A lone tryptophan, set in a helix among leucines, prolines and charged side chains, marks the binding site on this target, a YlxR domain-containing protein from Meiothermus. The binder is a nanobody, and residues are numbered sequentially along each chain, not by an antibody scheme. All structures and binding effects here are computed, not measured.

Target sequence: MPGKHIPIRQCVACRTRRPKRELLRIVLGEAGPVIDPTGRRPGRGAYVCPDNPECWSEKKLRRFAGAKATELSQALRTLLEGLLPRPS

Starting nanobody, the initial baseline: EVQLQASGGGLVQAGGSLRLSCAASGSSFKVIYMAWYRQSPGKERELVAKSIGGRIYYADSVKGRFTISNDAAKNTVDLQMNSLKPEDTAVYYCNAFVSLLSGGDGVFEHVWGQGTQVTVSS

Predicted complex (target, then binder):
Amino acid sequence: MPGKHIPIRQCVACRTRRPKRELLRIVLGEAGPVIDPTGRRPGRGAYVCPDNPECWSEKKLRRFAGAKATELSQALRTLLEGLLPRPS
Amino acid sequence: EVQLQASGGGLVQAGGSLRLSCAASGSSFKVIYMAWYRQSPGKERELVAKSIGGRIYYADSVKGRFTISNDAAKNTVDLQMNSLKPEDTAVYYCNAFVSLLSGGDGVFEHVWGQGTQVTVSS
């Protein structure tokens, strides 16, 4: 198709619709959610804002991740706050 | 490819000040956030200050003495370090979390600067 299009996805935490390339991809794996910063992991993708710490809270992630929401929240903070883990 | 260029380190006496600067450059990228880390010999790299989404985070050991500021239009982050102590001696690294804008999907990565030595003498 000539011209440009920008895929839009909805953040699982805040429900804001944004260009897909501005959202961090999460894949539900066998052992729970896995963060996919390259977008290359196989599986069903979900998306989260990487620039809004409120979107990484356990509370806002529970609808998407259920029992794994704490684990996902901690993984997001680890990735987005650098090399060292940081307790919330 | 995105590169970070840091500057402003050096030798200073206790009680003194330094200002570190870091700029991100490259093609087809967007900075999500920028931060400063430091590492002393034999210790793990630790967060010093981070600016993300309009929020600012500081390590407890630098609160009230260090100030982070960033300029999104220039893709720069600065760290003003006041009231320096010998225990602030470390290599300081700037870090950026970026989205690479090639294609329709975002590819996110951390980019690290080379590090700049800060030495605080008593």

The first substitution is F108I in CDR3. The binder's Phe108 rests against target Glu22, Leu23, Leu24 and Pro50, and shares a backbone hydrogen bond with target Pro37. Grafting F108I onto the baseline loosens its predicted grip. The variant cannot be placed reliably, but a shorter, branched side chain probably fills this largely nonpolar patch less well than a flat ring.

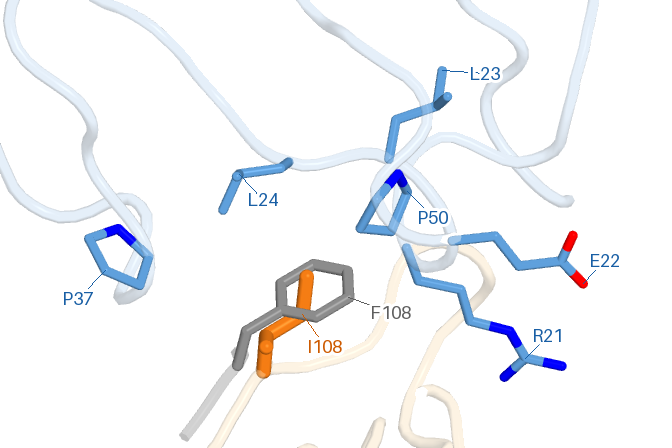
F108I laid onto the baseline pose near target Leu23, Leu24 and Pro50, with the old side chain gray, the new one orange and target residues blue. These views use one predicted model apiece and draw its polar contacts as dashes; the text follows the consensus of the predictions, so the two can differ.

F108Y adds a hydroxyl to the same ring, beside target Leu23, Leu24 and Pro50. The model reports impaired binding. New contacts are uncertain; the patch may have neither room nor a partner for a polar tip.

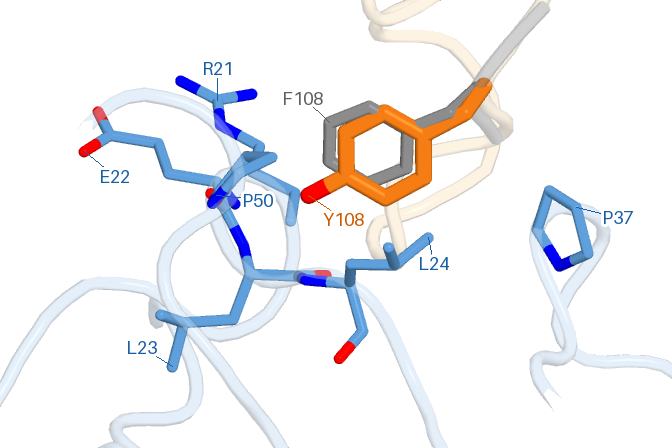
F108Y laid onto the baseline pose near target Leu24, Pro37 and Pro50.

S99W replaces a CDR3 serine that hydrogen-bonds to the backbone of target Arg21. Under this variant, interaction with the target is expected to be disfavoured. No dependable binding geometry emerges, plausibly because tryptophan removes the hydroxyl and forces bulk against the target's main chain.

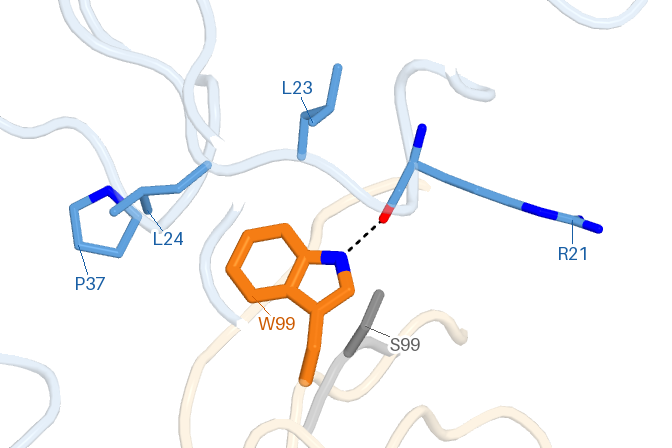
S99W with target Arg21, Leu23, Leu24 and Pro37.

G104Y and D105E come together in CDR3, where Gly104 only grazes target Pro7 and Asp105 lies against target Lys20 in a salt bridge. The pair makes predicted binding stronger and enters the baseline. Tyr104 lies along target His5, Ile6 and Pro7 and hydrogen-bonds to the His5 backbone, while Glu105 keeps the salt bridge. Elsewhere, binder Lys50 loses its hydrogen bond to the backbone of target Leu80. Covering the target's N-terminal loop may account for the gain, though neither substitution is tested alone.

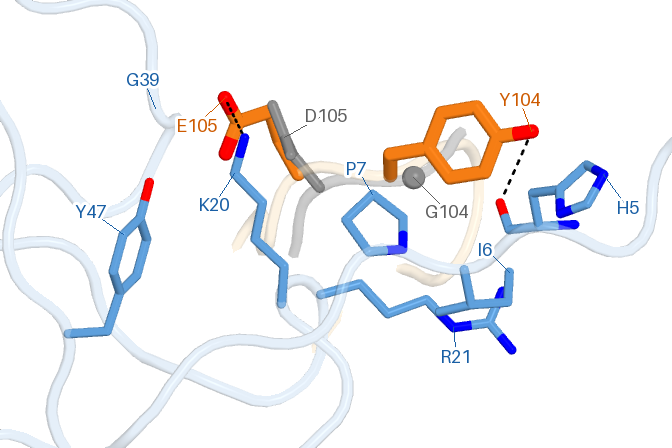
G104Y and D105E with target His5, Ile6, Pro7 and Lys20.

K50T shortens a CDR2 lysine that leans on target Glu81 and hydrogen-bonds to its backbone. Grafting it onto the baseline greatly loosens the modelled grip. The variant's position is unresolved, but threonine likely lacks the reach for that bond, and it gives up a positive charge beside an acidic residue.

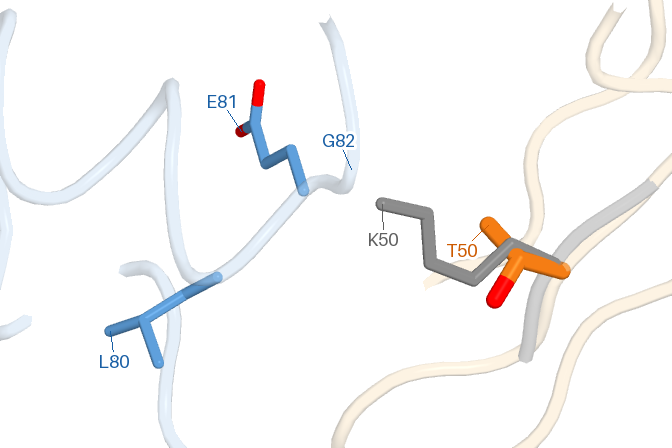
K50T laid onto the baseline pose near target Leu80, Glu81 and Gly82.

The next variant combines K30N and F108V. Lys30, in CDR1, forms a salt bridge with target Glu22 while sitting near the like charge of target Arg18; Phe108 contacts target Leu23, Leu24, Pro37 and Pro50. The model returns severely impaired binding, with no trustworthy placement. Losing the ring is a likely contributor, given F108I, but the removal of Lys30's charge may also count.

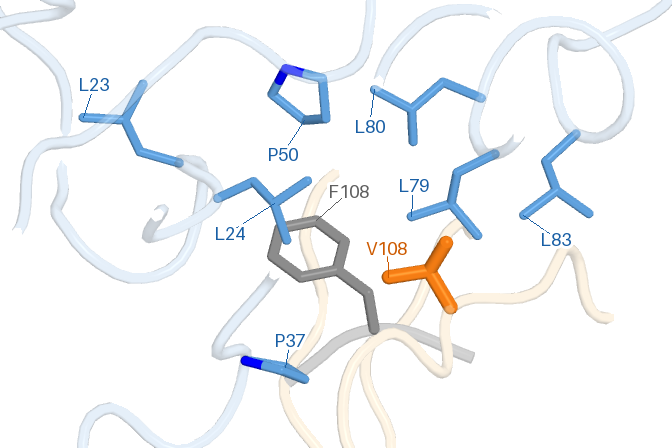
F108V with target Leu23, Leu24, Pro37 and Pro50.

Y104K exchanges the binder tyrosine that covers target His5, Ile6 and Pro7. Under this variant, the predicted interaction is about the same, and the baseline keeps Tyr104. Lys104 contacts only Pro7, which suggests that the ring and its hydrogen bond are dispensable when a long aliphatic stem can lie against the proline.

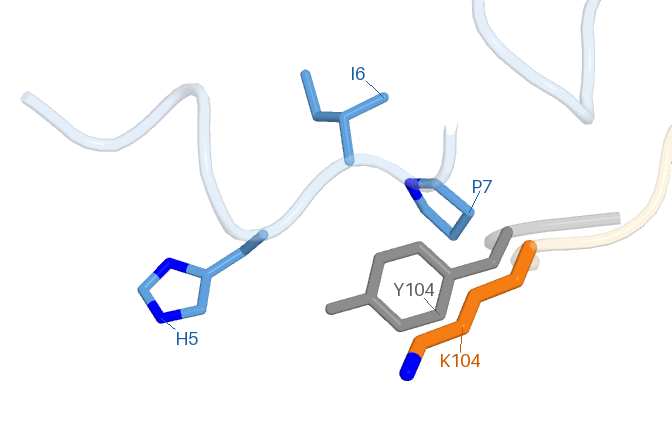
Y104K with target His5, Ile6 and Pro7.

K30R and G106T alter the binder lysine paired with target Glu22 and a CDR3 glycine that skims target Lys20, Arg21, Leu23 and Pro37 through Gly39. Together they make computed binding much weaker. The complex is too uncertain to show new contacts. Arginine preserves the charge, so branched threonine may be straining a tight stretch of loop, but either substitution could be responsible.

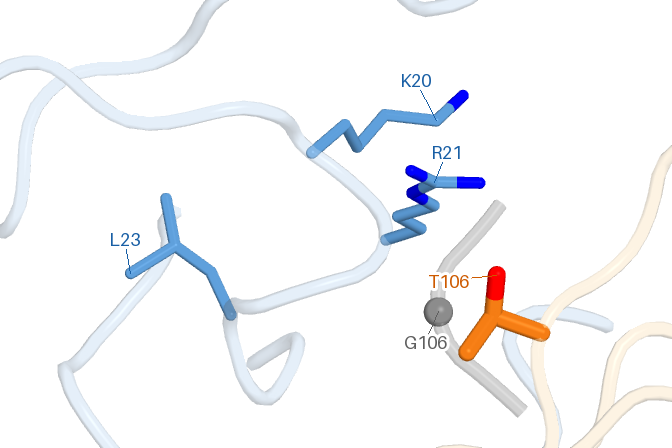
G106T with target Lys20, Arg21 and Leu23.

G106Y changes that lightly engaged glycine alone. Adding it to the baseline loosens the predicted grip. Tyr106 does settle against target Lys20 and Arg21, and binder Lys30 no longer sits close to target Arg18, so the contacts do not explain the loss. The loop may pay a conformational price to accommodate the ring.

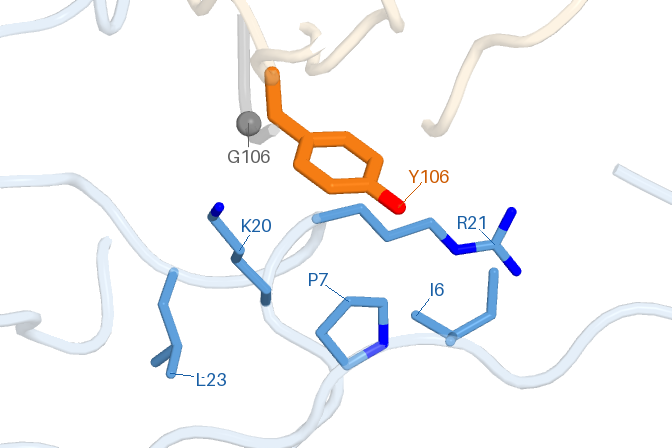
G106Y with target Pro7, Lys20, Arg21 and Leu23.

I52W is paired with F108N. In CDR2, Ile52 nestles against target Asp51, Pro53 and the site's tryptophan, Trp56, while Phe108 occupies its leucine and proline patch. Model output for the pair shows sharply impaired binding, and the nanobody finds no well-defined position. A small polar amide probably suits Phe108's patch poorly, in keeping with the other replacements there. Trp52 might also crowd its neighbours, but its effect cannot be separated.

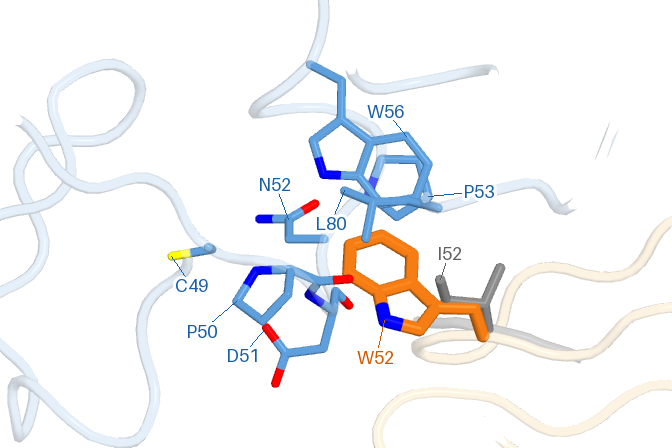
I52W laid onto the baseline pose near target Asp51, Pro53 and Trp56.

R55L and Y104S replace a CDR2 arginine, which contacts target Pro53 and forms a salt bridge with target Glu54, and the tyrosine on the target's N-terminal loop. Under this variant, interaction is predicted to be strongly disfavoured. Its contacts cannot be read reliably. Leucine cannot form the salt bridge, and serine offers little of the nonpolar surface that tyrosine or lysine presents to Pro7, so two regions may weaken at once.

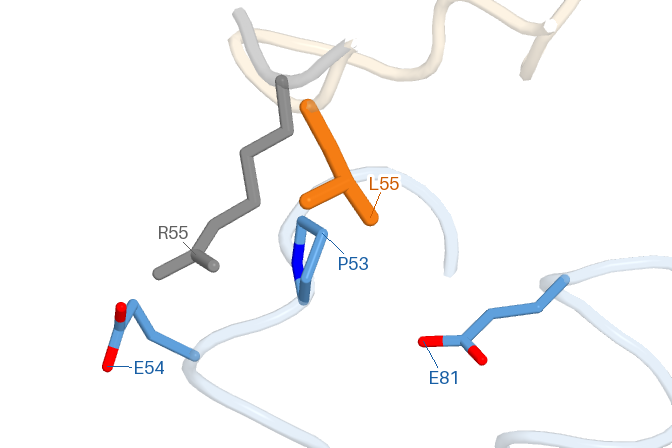
R55L laid onto the baseline pose near target Pro53, Glu54 and Glu81.

G106S gives a hydroxyl side chain to the binder glycine lying near target Lys20, Arg21 and Leu23. It makes modelled binding stronger and is carried forward. Ser106 hydrogen-bonds to the backbone of target Leu23 and Arg25, and the backbone of binder Leu101 gains a bond to target Arg21. Serine seems small enough to reach the target's main chain without the bulk of tyrosine or the branching of threonine.

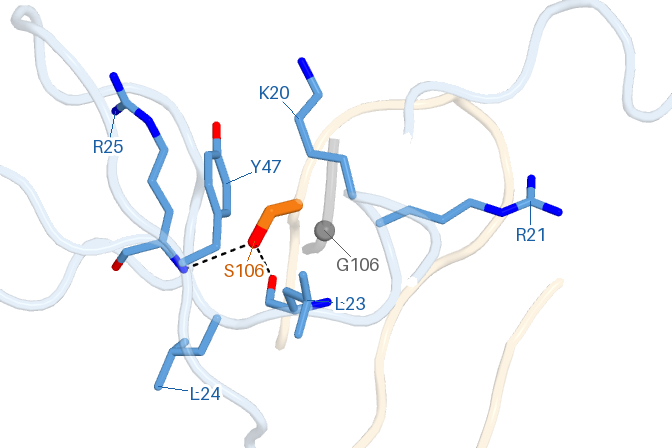
G106S with target Leu23, Arg25 and Tyr47.

R55K swaps one basic residue for another where the binder meets target Pro53 and Glu54. Grafting it onto the baseline leaves the predicted grip essentially unchanged, and Arg55 stays. Lys55 only brushes those two residues, while binder Tyr104 picks up a contact with target Met1. The Glu54 salt bridge may contribute little, or the new contact may offset its loss.

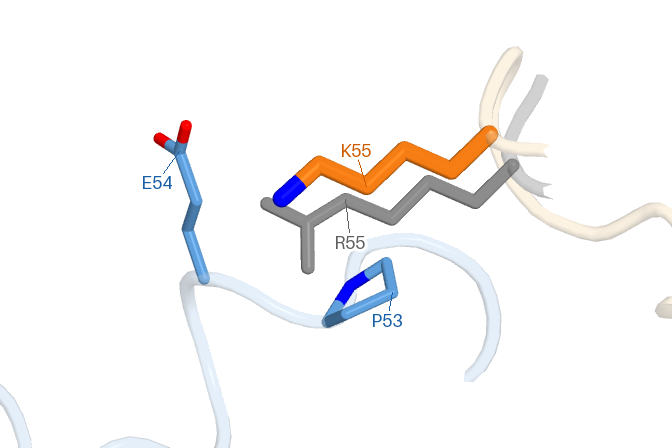
R55K with target Pro53 and Glu54.

G103T accompanies the reversion S106G in CDR3. The backbone of Gly103 hydrogen-bonds to target Arg21, and Ser106 bonds to the main chain of target Leu23 and Arg25. The model indicates impaired binding. Both positions retain only glancing contact, and binder Lys30 loses its salt bridge with target Glu22. Giving up serine's earlier benefit probably explains part of the drop; the share due to Thr103 is unknown.

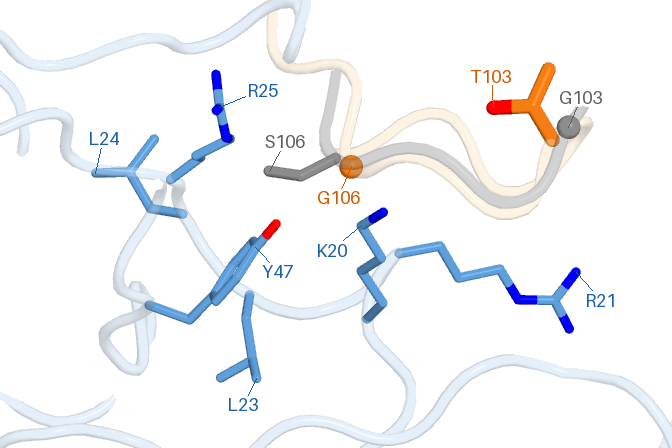
G103T and S106G with target Arg21, Leu23 and Arg25.

H110Y replaces a CDR3 histidine that hydrogen-bonds to the backbone of target Leu79. Under this variant, interaction is expected to be favoured, and it becomes the baseline. Tyr110 keeps that bond and also presses against Leu79. In CDR2, Tyr57 now contacts and hydrogen-bonds to target Glu81, while Tyr104 lets go of target Ile6 and Ser106 loses its bond to target Arg25. The gain may owe as much to this resettling of the interface as to the new ring's own contact.

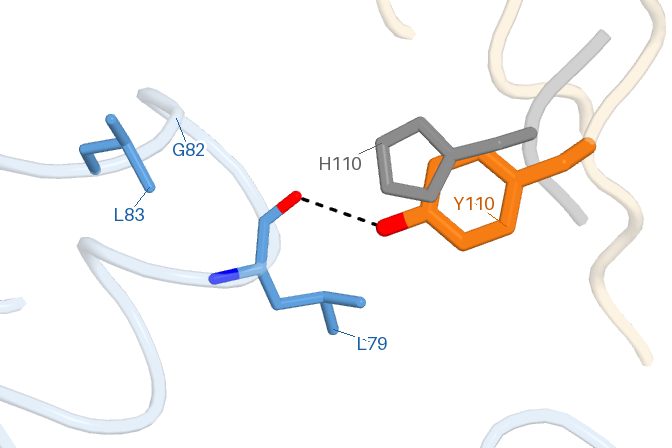
H110Y with target Leu79, Gly82 and Leu83.

Y57I and Y110A replace the binder tyrosines that lean on and hydrogen-bond to target Glu81 and Leu79, respectively. The pair makes predicted binding stronger, and both are kept. Ile57 stays against Glu81 without a hydrogen bond, and Ala110 has no lasting contact with the target. These contacts do not explain the improvement. Smaller side chains might let the nanobody seat more comfortably, but neither substitution can be credited alone.

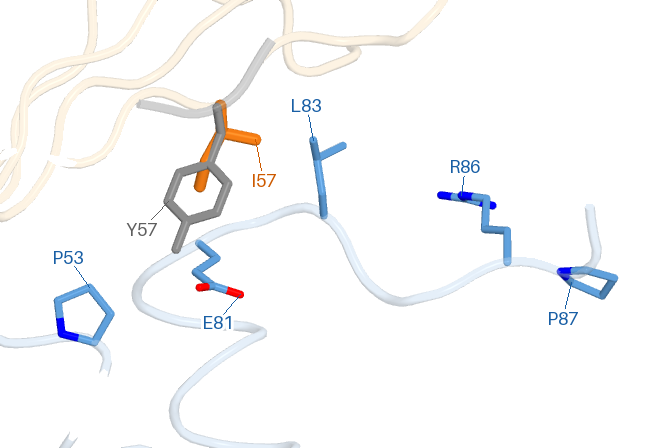
Y57I with target Pro53, Glu81 and Leu83.

Y104S and E105Y change adjacent CDR3 residues, with Tyr104 now lying on target Ile6 and Pro7 and Glu105 forming a salt bridge with target Lys20. Grafting both onto the baseline greatly loosens its computed grip. No clear arrangement of the complex results. Lost cover for Pro7, a lost countercharge for Lys20, or both could be the cause.

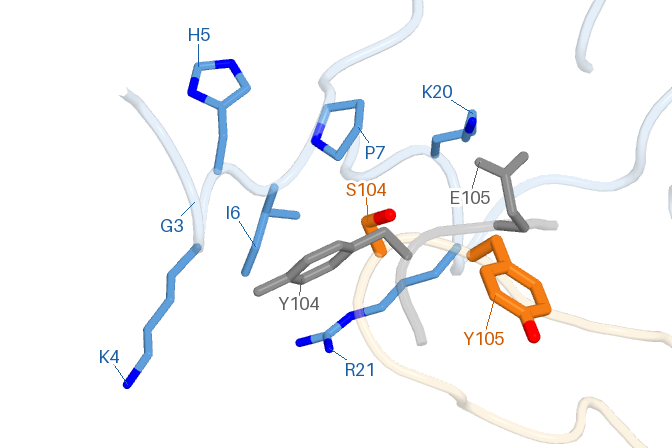
Y104S and E105Y with target Ile6, Pro7 and Lys20.

The best design overall is the baseline reached with Y57I and Y110A. It differs from the start by Y57I, G104Y, D105E, G106S and H110A, has a confidently modelled interface, and is predicted to bind far better.

Final sequence: EVQLQASGGGLVQAGGSLRLSCAASGSSFKVIYMAWYRQSPGKERELVAKSIGGRIIYADSVKGRFTISNDAAKNTVDLQMNSLKPEDTAVYYCNAFVSLLSGYESVFEAVWGQGTQVTVSS

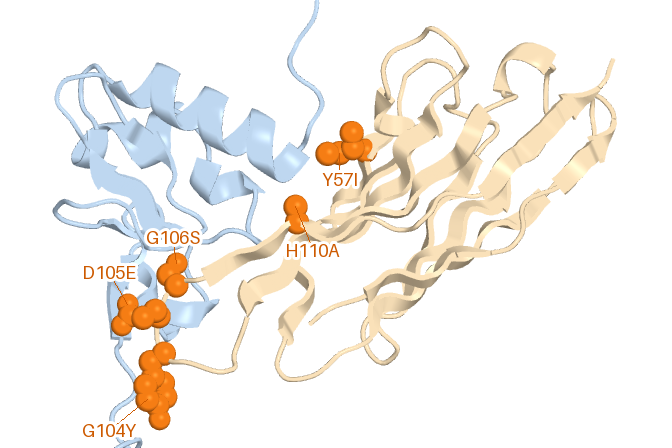
The whole final complex, with the target pale blue, the binder pale orange and side chains that differ from the start as orange spheres.

The predictions favour a CDR3 that combines a nonpolar anchor with main-chain hydrogen bonds. The anchor is Phe108, on target Leu23, Leu24 and Pro50, with its backbone bonded to target Pro37. Around it they favour serine at 106, bonding to the backbone of target Leu23, serine over tryptophan at 99, and an acid at 105 facing target Lys20. Position 104 appears to need enough carbon surface to cover target Pro7, which tyrosine and lysine both supply. The backbones of binder Leu101 and Gly103 hold target Arg21.

Across the rest of the site, the favoured design gathers Tyr33, Ile52 and Phe97 around target Leu80, with Ile52 also meeting target Trp56. Binder Lys50 reaches the Leu80 backbone and, with Arg55 and Ile57, engages target Glu81; a long, basic side chain at 50 looks worth keeping. Position 55 tolerates lysine in an earlier baseline, and position 110 needs no direct contact.

The predictions argue against replacing Phe108, even with tyrosine, against shortening Lys50, and against large rings at 99 or 106. Serine at 104, threonine at 103 or 106, tryptophan at 52, substitutions at 30 and loss of charge at 55 or 105 also merit caution, though each appears only alongside another substitution.